# Nanobody edits against a Saccharibacteria FBP domain-containing protein

The target was an FBP domain-containing protein, or possibly one domain of it, from a Candidatus Saccharibacteria bacterium.

Target sequence: MHTVSRQELEDLLKQANIKPRLKRELRFVPEEITHWKERDFLAVLNKSKSEGVLIIPRAEATRILPFRLQKRTANASGRVEAIICDICATWQRGSNSAIISIVDSDKSSRSFLCCQDLDCSLHVRDITPAAAISRTQLRETMTVEDRIERLNQRLNEKF

Starting nanobody: QVKLEESGGGSVQAGGSLRLSCAASGHISSLYIMGWFRQVPGKEREGVARIVSGYDFTWYADSVRDRFTISQDNAKNTVYLQMNSLKLEDTAIYYCTLVDLDVGDDEPPIEVWGQGTQVTVSS

Structure prediction before any mutation:
Amino acid sequence: MHTVSRQELEDLLKQANIKPRLKRELRFVPEEITHWKERDFLAVLNKSKSEGVLIIPRAEATRILPFRLQKRTANASGRVEAIICDICATWQRGSNSAIISIVDSDKSSRSFLCCQDLDCSLHVRDITPAAAISRTQLRETMTVEDRIERLNQRLNEKF
Amino acid sequence: QVKLEESGGGSVQAGGSLRLSCAASGHISSLYIMGWFRQVPGKEREGVARIVSGYDFTWYADSVRDRFTISQDNAKNTVYLQMNSLKLEDTAIYYCTLVDLDVGDDEPPIEVWGQGTQVTVSS
């Protein structure tokens, strides 16, 4: 988000071509958003955190994509399984996992496993406890710079 | 309990190739890491390569990068290590490993080891 100011984003959200109901329900409180410059994307959610918009800066234009966020369902043993986030590759326990859905057309959508917190940019930058746990569990030795590059590649591929 | 079945080891001249296979069976979750460690007698064991189940997330030790390739057949819970341009320094016992990442919040991941396969590179 280092290329987009908080004020610019407020203006973009007002002009966004998204469903009026969703636009009214979005909870955007810029003062509550930490690590603004480190965020490769931002999620702005409704109060129930079930729907929102992904804001993805691009060289030519900032993308604003409606999405749904779904709680994962317990398996046959009554447990929500751990995941690898499809956006940032961070290992997450079931308690911090979700399904993100993007509607492509009337009959088509894309769904991915993600960090429930959508703090993927912070995870790859070692800002969160989950990052340290994930590197230990995956025995990953990639540099921070390489993890950031991987995240941005996946943003381009999935969104 | 998870069991690992290793195959493909043996002897080869320097510059040659070998392919290791490891198949996992038993109670396996949908989220695990498989791969290889190796140990030269008198030295500490070292990680060689690994892959996350169902993903193309791979990792390689610097000493084998660009020479070794790990791949998987996820339907068979099997991983393969293609070892090309083998060097004398690659001589070691290669251990297949599986780390089950789908554990409870208070539990460490479960790690399982194969019996090991000798790889010998001669000049």

The site on the target combined strand residues Ile83, Ile84, Ala89 and Trp91, helical residues Gln137, Leu138, Arg150 and Arg154, and the loop stretches Arg79–Ala82, Arg93–Ser95 and Arg139–Met142.

Binding was never measured, and all structures and outcomes here were computed predictions. Every edit was made in the nanobody, numbered sequentially rather than by an antibody scheme. Each mutant was built on and compared with the baseline, the best design up to that point.

## 1. Phe57 to Trp

Phe57 to Trp was predicted to be neutral for binding. In CDR2, the phenyl ring had rested against target Ile84, Ala89 and Arg154, and the larger indole met the same residues. The extra aromatic surface apparently fitted without adding anything, and the baseline kept Phe57.

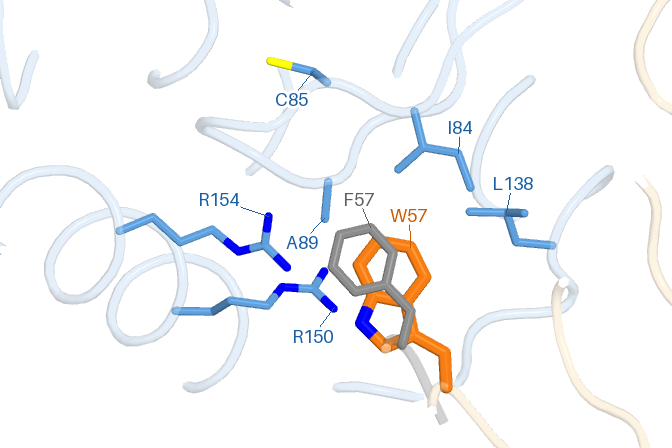
Phe57 to Trp, with the old side chain in gray, the new one in orange, and target residues including Ile84, Ala89 and Arg154 in blue. Throughout, dashed lines are the polar contacts of just the one model drawn; only those that persist from model to model count as bonds in the text.

## 2. Ile33 to Leu

Ile33 to Leu was flagged as probably tighter than the baseline in the prediction. This CDR1 residue lay against target Leu138 in both forms, but binder Leu101 now reached Leu138 too. Moving the side-chain branch outward may have let these hydrophobic groups settle together. Leu33 was carried forward.

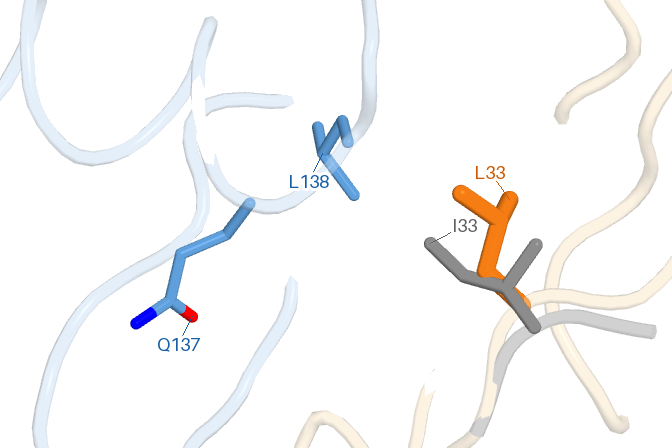
Ile33 to Leu beside target Gln137 and Leu138.

## 3. Val52 to Gln

Checked in silico, Val52 to Gln looked like a large downgrade. The CDR2 valine had only grazed target Ile84, and the mutant could not be placed reliably on the target. A polar amide probably suited this hydrophobic spot poorly. Val52 stayed.

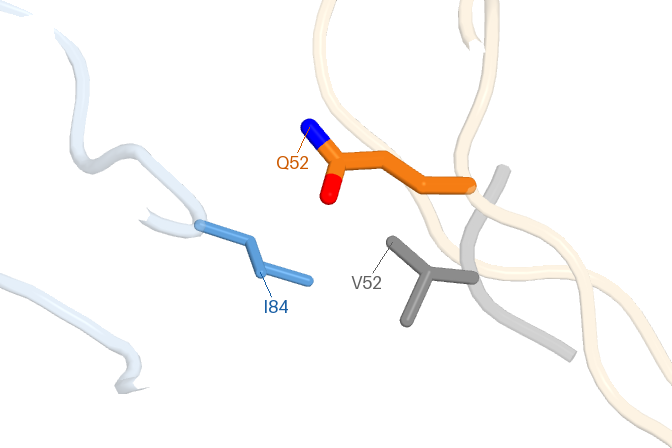
Val52 to Gln beside target Ile84.

## 4. Leu101 to Phe

Predicted affinity for the Leu101 to Phe mutant fell sharply. In CDR3, Leu101 had nestled against target Gln137 and Leu138 while its backbone hydrogen-bonded to target Trp91. No dependable binding mode emerged with Phe, whose rigid ring may have been too bulky. The edit was dropped.

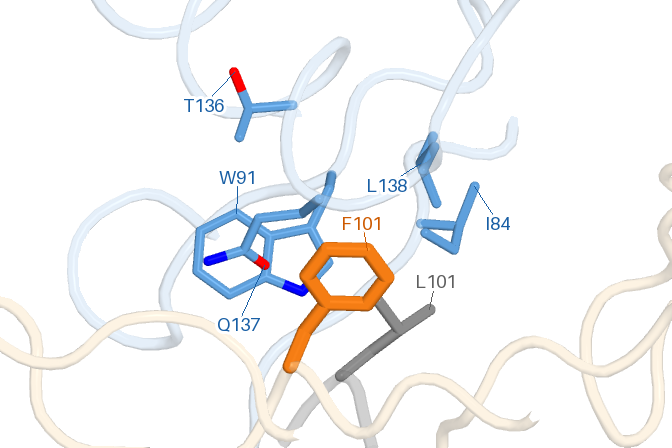
Leu101 to Phe, overlaid on the earlier design's pose, with target Trp91, Gln137 and Leu138.

## 5. Leu33 to Ile, Phe57 to Gln, Asp106 to Tyr

For Leu33 to Ile, Phe57 to Gln and Asp106 to Tyr together, the computed verdict was a loss. Leu33 had touched target Leu138, and Phe57 target Ile84, Ala89 and Arg154, while Asp106 in CDR3 had no lasting partner. The mutant's placement was uncertain. Undoing the earlier gain at position 33 plausibly contributed, but the edits were not separated, and none was kept.

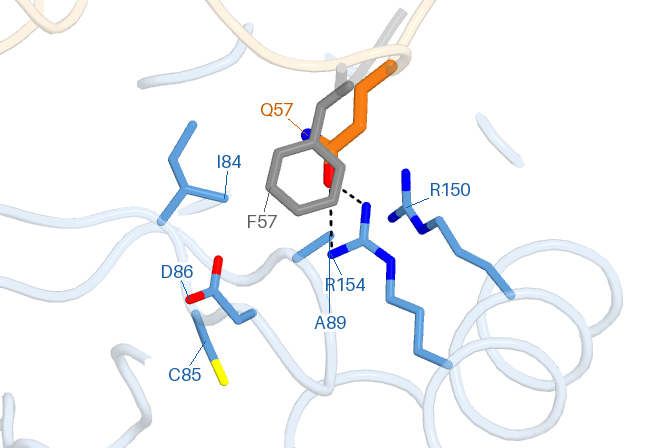
Phe57 to Gln near target Ile84, Ala89 and Arg154.

## 6. Asp106 to Trp

Asp106 to Trp was modelled as neutral for binding. The aspartate had made no consistent contact, and tryptophan merely brushed target Arg93. Tolerance of so different a side chain suggested a position at the fringe of the interface. The baseline was unchanged.

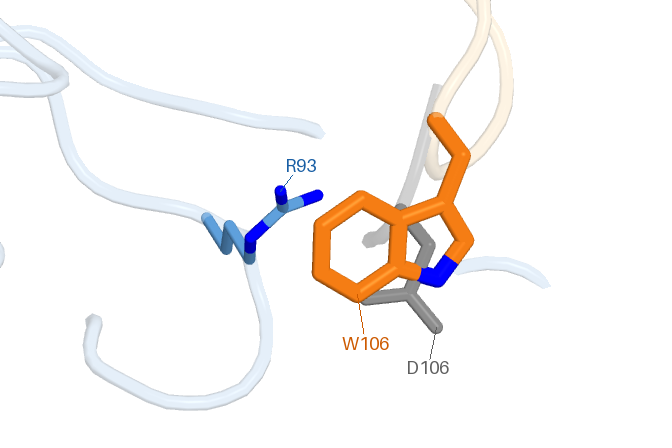
Asp106 to Trp near target Arg93.

## 7. Asp102 to Ile

The prediction flagged Asp102 to Ile as probably much looser than the baseline. This CDR3 aspartate had formed a salt bridge with target Arg79 and a hydrogen bond to the backbone of target Ala82, while pressing against the like-charged target Glu81. The mutant found no convincing pose, perhaps because a branched hydrophobic group crowded this polar loop. It was set aside.

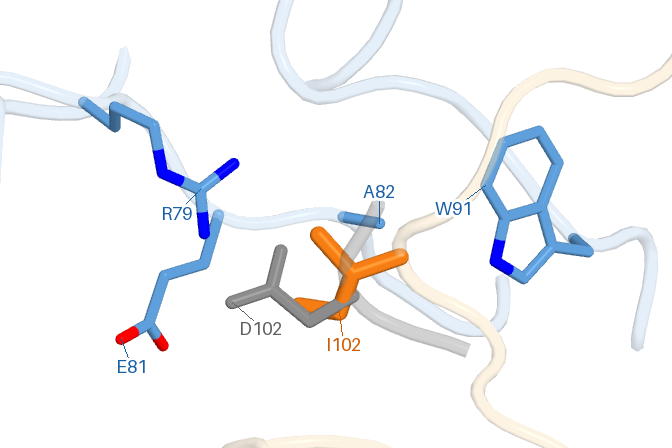
Asp102 to Ile, overlaid on the earlier design's pose, with target Arg79, Glu81 and Ala82.

## 8. Leu31 to Phe

In silico, Leu31 to Phe looked like a severe downgrade. Leu31 in CDR1 had fitted against target Ala82 and Ile83, whereas the mutant's position was unresolved. Since both side chains were hydrophobic, size or shape was the likelier problem. Leu31 was retained.

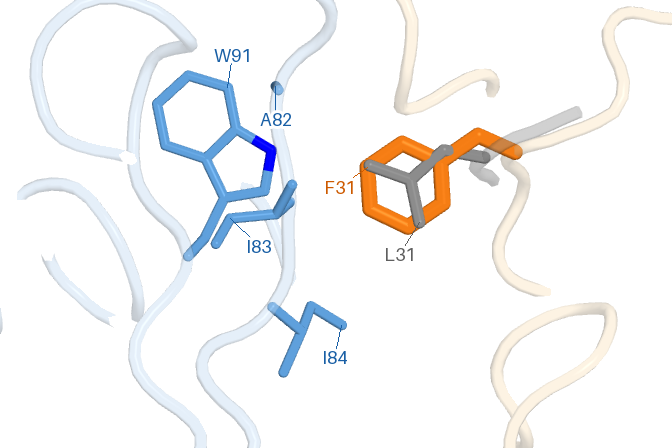
Leu31 to Phe near target Ala82, Ile83 and Ile84.

## 9. Phe57 to Met

Predicted affinity for the Phe57 to Met mutant went up. Methionine kept the packing with target Ile84 and Ala89 but gave up target Arg154, and binder Leu33 and Leu101 both lost their packing with target Leu138. A flexible chain may have fitted more easily than a ring, though the contacts did not explain the gain. Met57 entered the baseline.

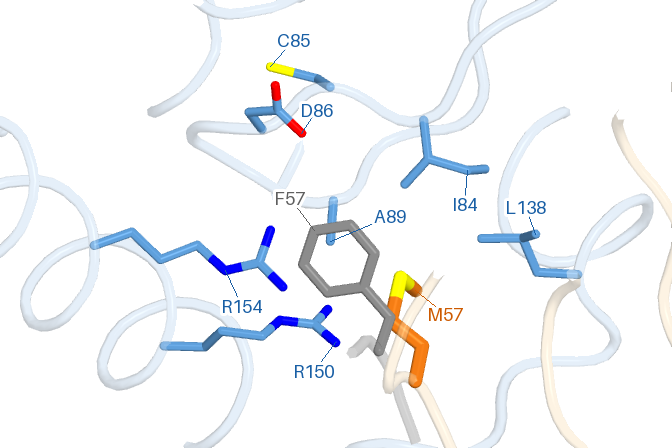
Phe57 to Met with target Ile84, Ala89, Leu138 and Arg154.

## 10. Tyr55 to Asn

The modelled verdict on Tyr55 to Asn was a loss. The CDR2 tyrosine had covered target Ile84 and hydrogen-bonded to its backbone, while the shorter asparagine held no stable contact. Binder Leu33 and Leu101 regained target Leu138, and binder Val52 closed on target Ile84, but this apparently did not compensate. Tyr55 stayed.

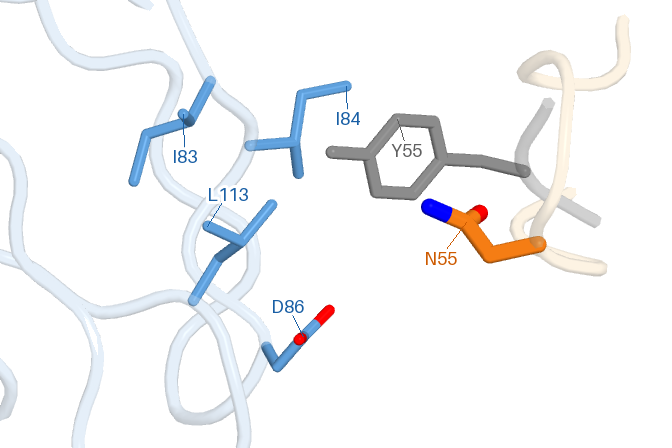
Tyr55 to Asn near target Ile83, Ile84 and Asp86.

## 11. Asp102 to Tyr

Asp102 to Tyr was predicted to be strongly unfavorable for binding. It removed the carboxylate that had engaged target Arg79 and the Ala82 backbone, and no trustworthy complex resulted. As with isoleucine, added bulk beside target Glu81 was a plausible cause. The edit was discarded.

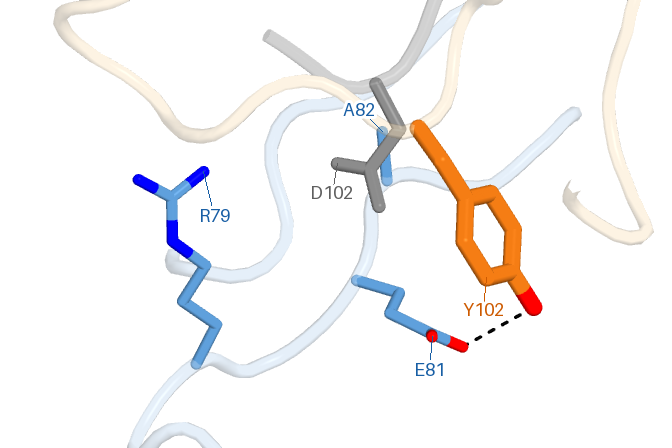
Asp102 to Tyr beside target Arg79, Glu81 and Ala82.

## 12. Leu33 to Asp, Tyr55 to Phe, Asp102 to Tyr

Leu33 to Asp, Tyr55 to Phe and Asp102 to Tyr were together flagged in modelling as probably far looser than the baseline. Leu33, then resting on target Arg139, became charged, and position 55 lost the hydroxyl suited to bonding the target Ile84 backbone. The new contacts could not be established. Tyr102 had already been very costly alone, so this rejected mutant said little about the other edits.

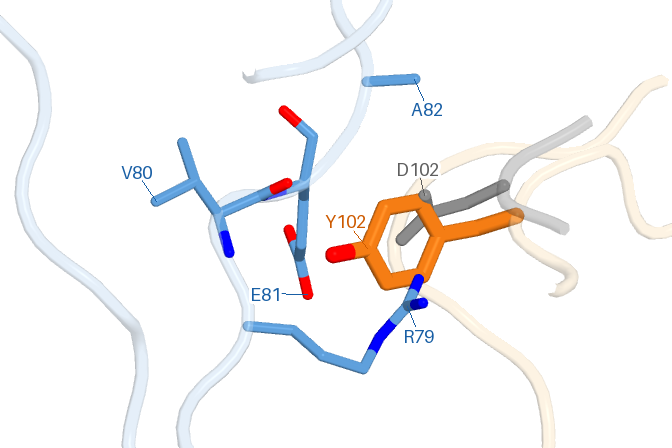
Asp102 to Tyr, overlaid on the earlier design's pose, with target Arg79, Val80, Glu81 and Ala82.

## 13. Arg50 to Ser, Val52 to Leu, Asp102 to Gly

Checked in silico, Arg50 to Ser, Val52 to Leu and Asp102 to Gly looked like a large upgrade, and all three joined the baseline. Arg50 in CDR2 had leaned on target Arg139 and bonded to its backbone, whereas serine only skimmed target Leu138 and Arg139. Leu52 packed against target Ile84, which valine had scarcely reached. Gly102 surrendered the salt bridge to target Arg79 and the bond to target Ala82, but also removed a negative charge beside target Glu81.

Elsewhere, binder Leu33 and Trp59 picked up target Leu138, and framework Phe37 met target Arg139. Binder Leu31 left target Ala82, while target Ile84 lost its hydrogen bond from Tyr55 and its packing with Met57. Less charge repulsion and better hydrophobic filling may both have helped, but no single edit could be credited.

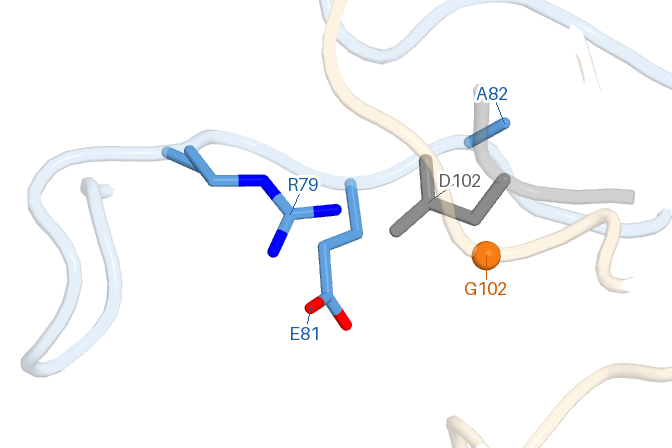
Asp102 to Gly beside target Arg79, Glu81 and Ala82.

## 14. Asp105 to Tyr

Predicted affinity for the Asp105 to Tyr mutant dropped steeply. In CDR3, Asp105 had hydrogen-bonded to the backbone of target Gly94 and Ser95 and to the Ser95 side chain, while its own backbone engaged target Arg93. The mutant had no well-defined pose, probably because a large ring could not replace a compact hydrogen-bond acceptor. Asp105 remained.

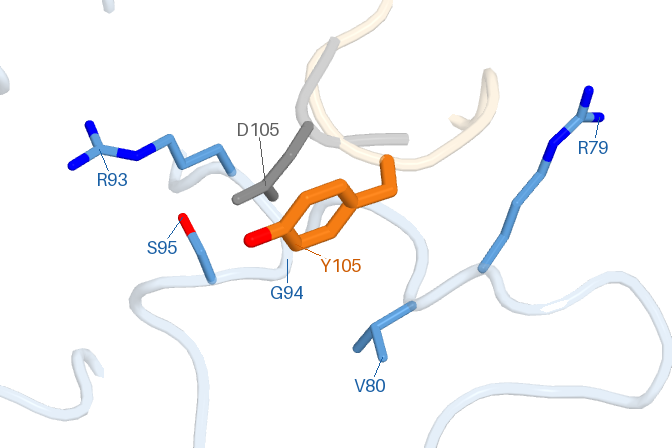
Asp105 to Tyr near target Arg93, Gly94 and Ser95.

## 15. Trp59 to Tyr, Asp105 to Pro, Glu107 to Lys

Trp59 to Tyr, Asp105 to Pro and Glu107 to Lys drew a computed verdict of a heavy loss. Trp59 in CDR2 had spanned target Leu138, Glu140 and Thr141, Asp105 had held the target Ser95 loop, and Glu107 in CDR3 had paired with target Arg79. The mutant could not be positioned with confidence. The smaller ring, the constrained backbone or the reversed charge could each have been responsible, and none was adopted.

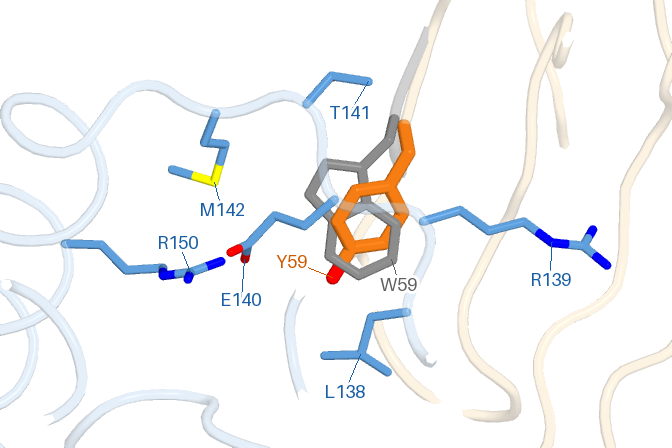
Trp59 to Tyr, overlaid on the earlier design's pose, with target Leu138, Glu140 and Thr141.

## 16. Leu33 to Ile, Leu52 to Ile, Asp105 to Glu

Leu33 to Ile, Leu52 to Ile and Asp105 to Glu were jointly predicted to be very unfavorable for binding. Ile33 kept target Leu138 but not Arg139, and Ile52 touched both target Ile84 and Leu138. Glu105 still bonded to target Ser95 but no longer to Arg93 or Gly94. Binder Trp59 lost its packing with target Leu138, binder Glu107 its packing with target Arg79, and binder Tyr60 its backbone bond to target Thr141. These conservative edits seemed collectively to disturb a precise fit, and the baseline stood.

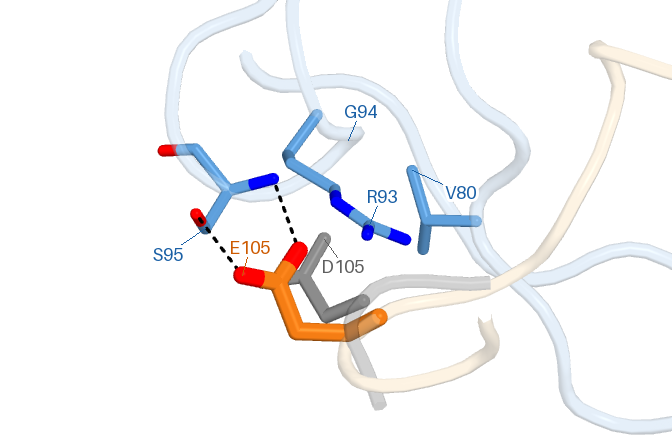
Asp105 to Glu near target Arg93, Gly94 and Ser95.

## 17. Gly102 to Ser

Gly102 to Ser was flagged by the prediction as probably looser than the baseline. Glycine had lightly touched target Glu81 and Ala82, and serine added a hydrogen bond to Glu81. However, binder Leu33 came off target Leu138, and target Arg139 lost its hydrogen bond from binder Thr97 and its salt bridge with binder Glu111. Even a small side chain may have shifted CDR3. Gly102 was kept.

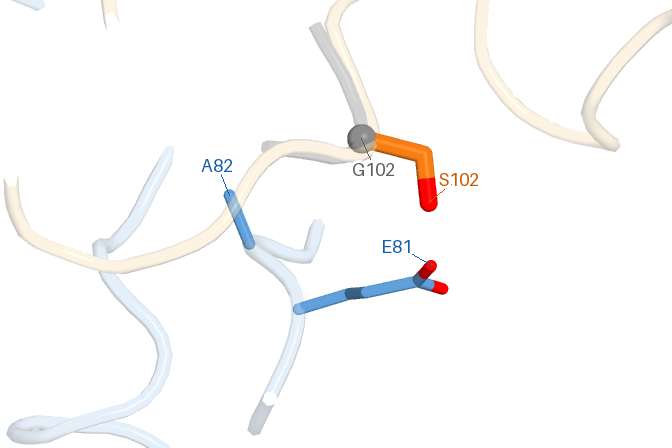
Gly102 to Ser beside target Glu81 and Ala82.

## 18. Leu52 to Trp, Gly102 to Leu, Pro109 to Asn

The computed verdict on Leu52 to Trp, Gly102 to Leu and Pro109 to Asn was a large loss. Leu52 had sat against target Ile84, Gly102 beside target Glu81 and Ala82, and Pro109 in CDR3 against target Trp91 and Gln137. No reliable arrangement was found. Crowding at position 102 would have matched earlier mutants, though the other edits could also have mattered. None was carried forward.

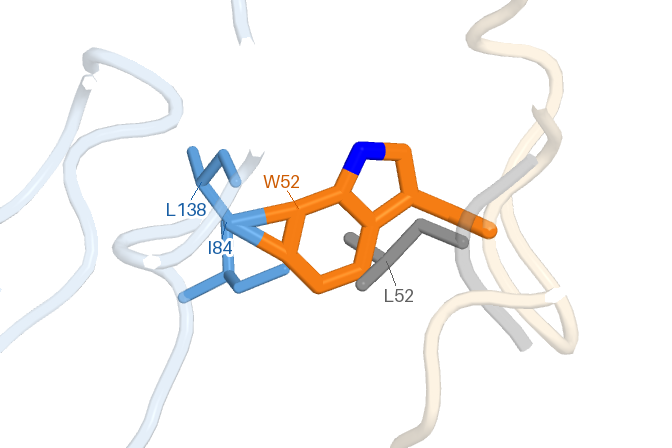
Leu52 to Trp near target Ile84 and Leu138.

## The resulting design and the target's preferences

The best design was mutant 13, carrying Ile33 to Leu, Arg50 to Ser, Val52 to Leu, Phe57 to Met and Asp102 to Gly. It was predicted to bind far better than the start, with moderate confidence in its interface.

Final sequence: QVKLEESGGGSVQAGGSLRLSCAASGHISSLYLMGWFRQVPGKEREGVASILSGYDMTWYADSVRDRFTISQDNAKNTVYLQMNSLKLEDTAIYYCTLVDLGVGDDEPPIEVWGQGTQVTVSS

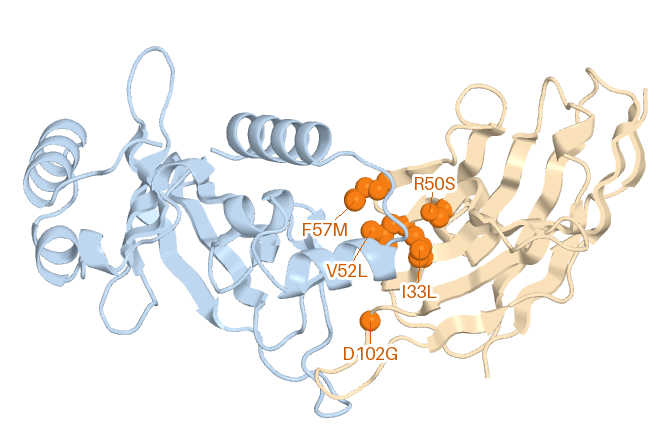
The whole final complex, with the target in pale blue, the nanobody in pale orange and side chains that differ from the start as orange spheres.

The predictions favored hydrophobic cover of target Ile83, Ile84 and Leu138 by leucines at binder positions 31, 33 and 52, alongside Tyr55 and Trp59. Methionine outperformed aromatic rings at 57, and binder Leu101 and Pro109 lay against target Trp91 and Gln137.

Among polar contacts, the favored design kept binder Asp105 at the target Arg93–Ser95 loop, Glu107 at target Arg79, and Thr97 and Glu111 at target Arg139. It also placed small, uncharged Ser50 and Gly102 where like charges had faced the target, although these arrived together with Leu52.

The predictions argued against phenylalanine at 31 or 101, polar amides at 52 or 55, and bulk at 102 or 105, while position 106 tolerated tryptophan without benefit. Overall fit appeared to matter more than any one added contact.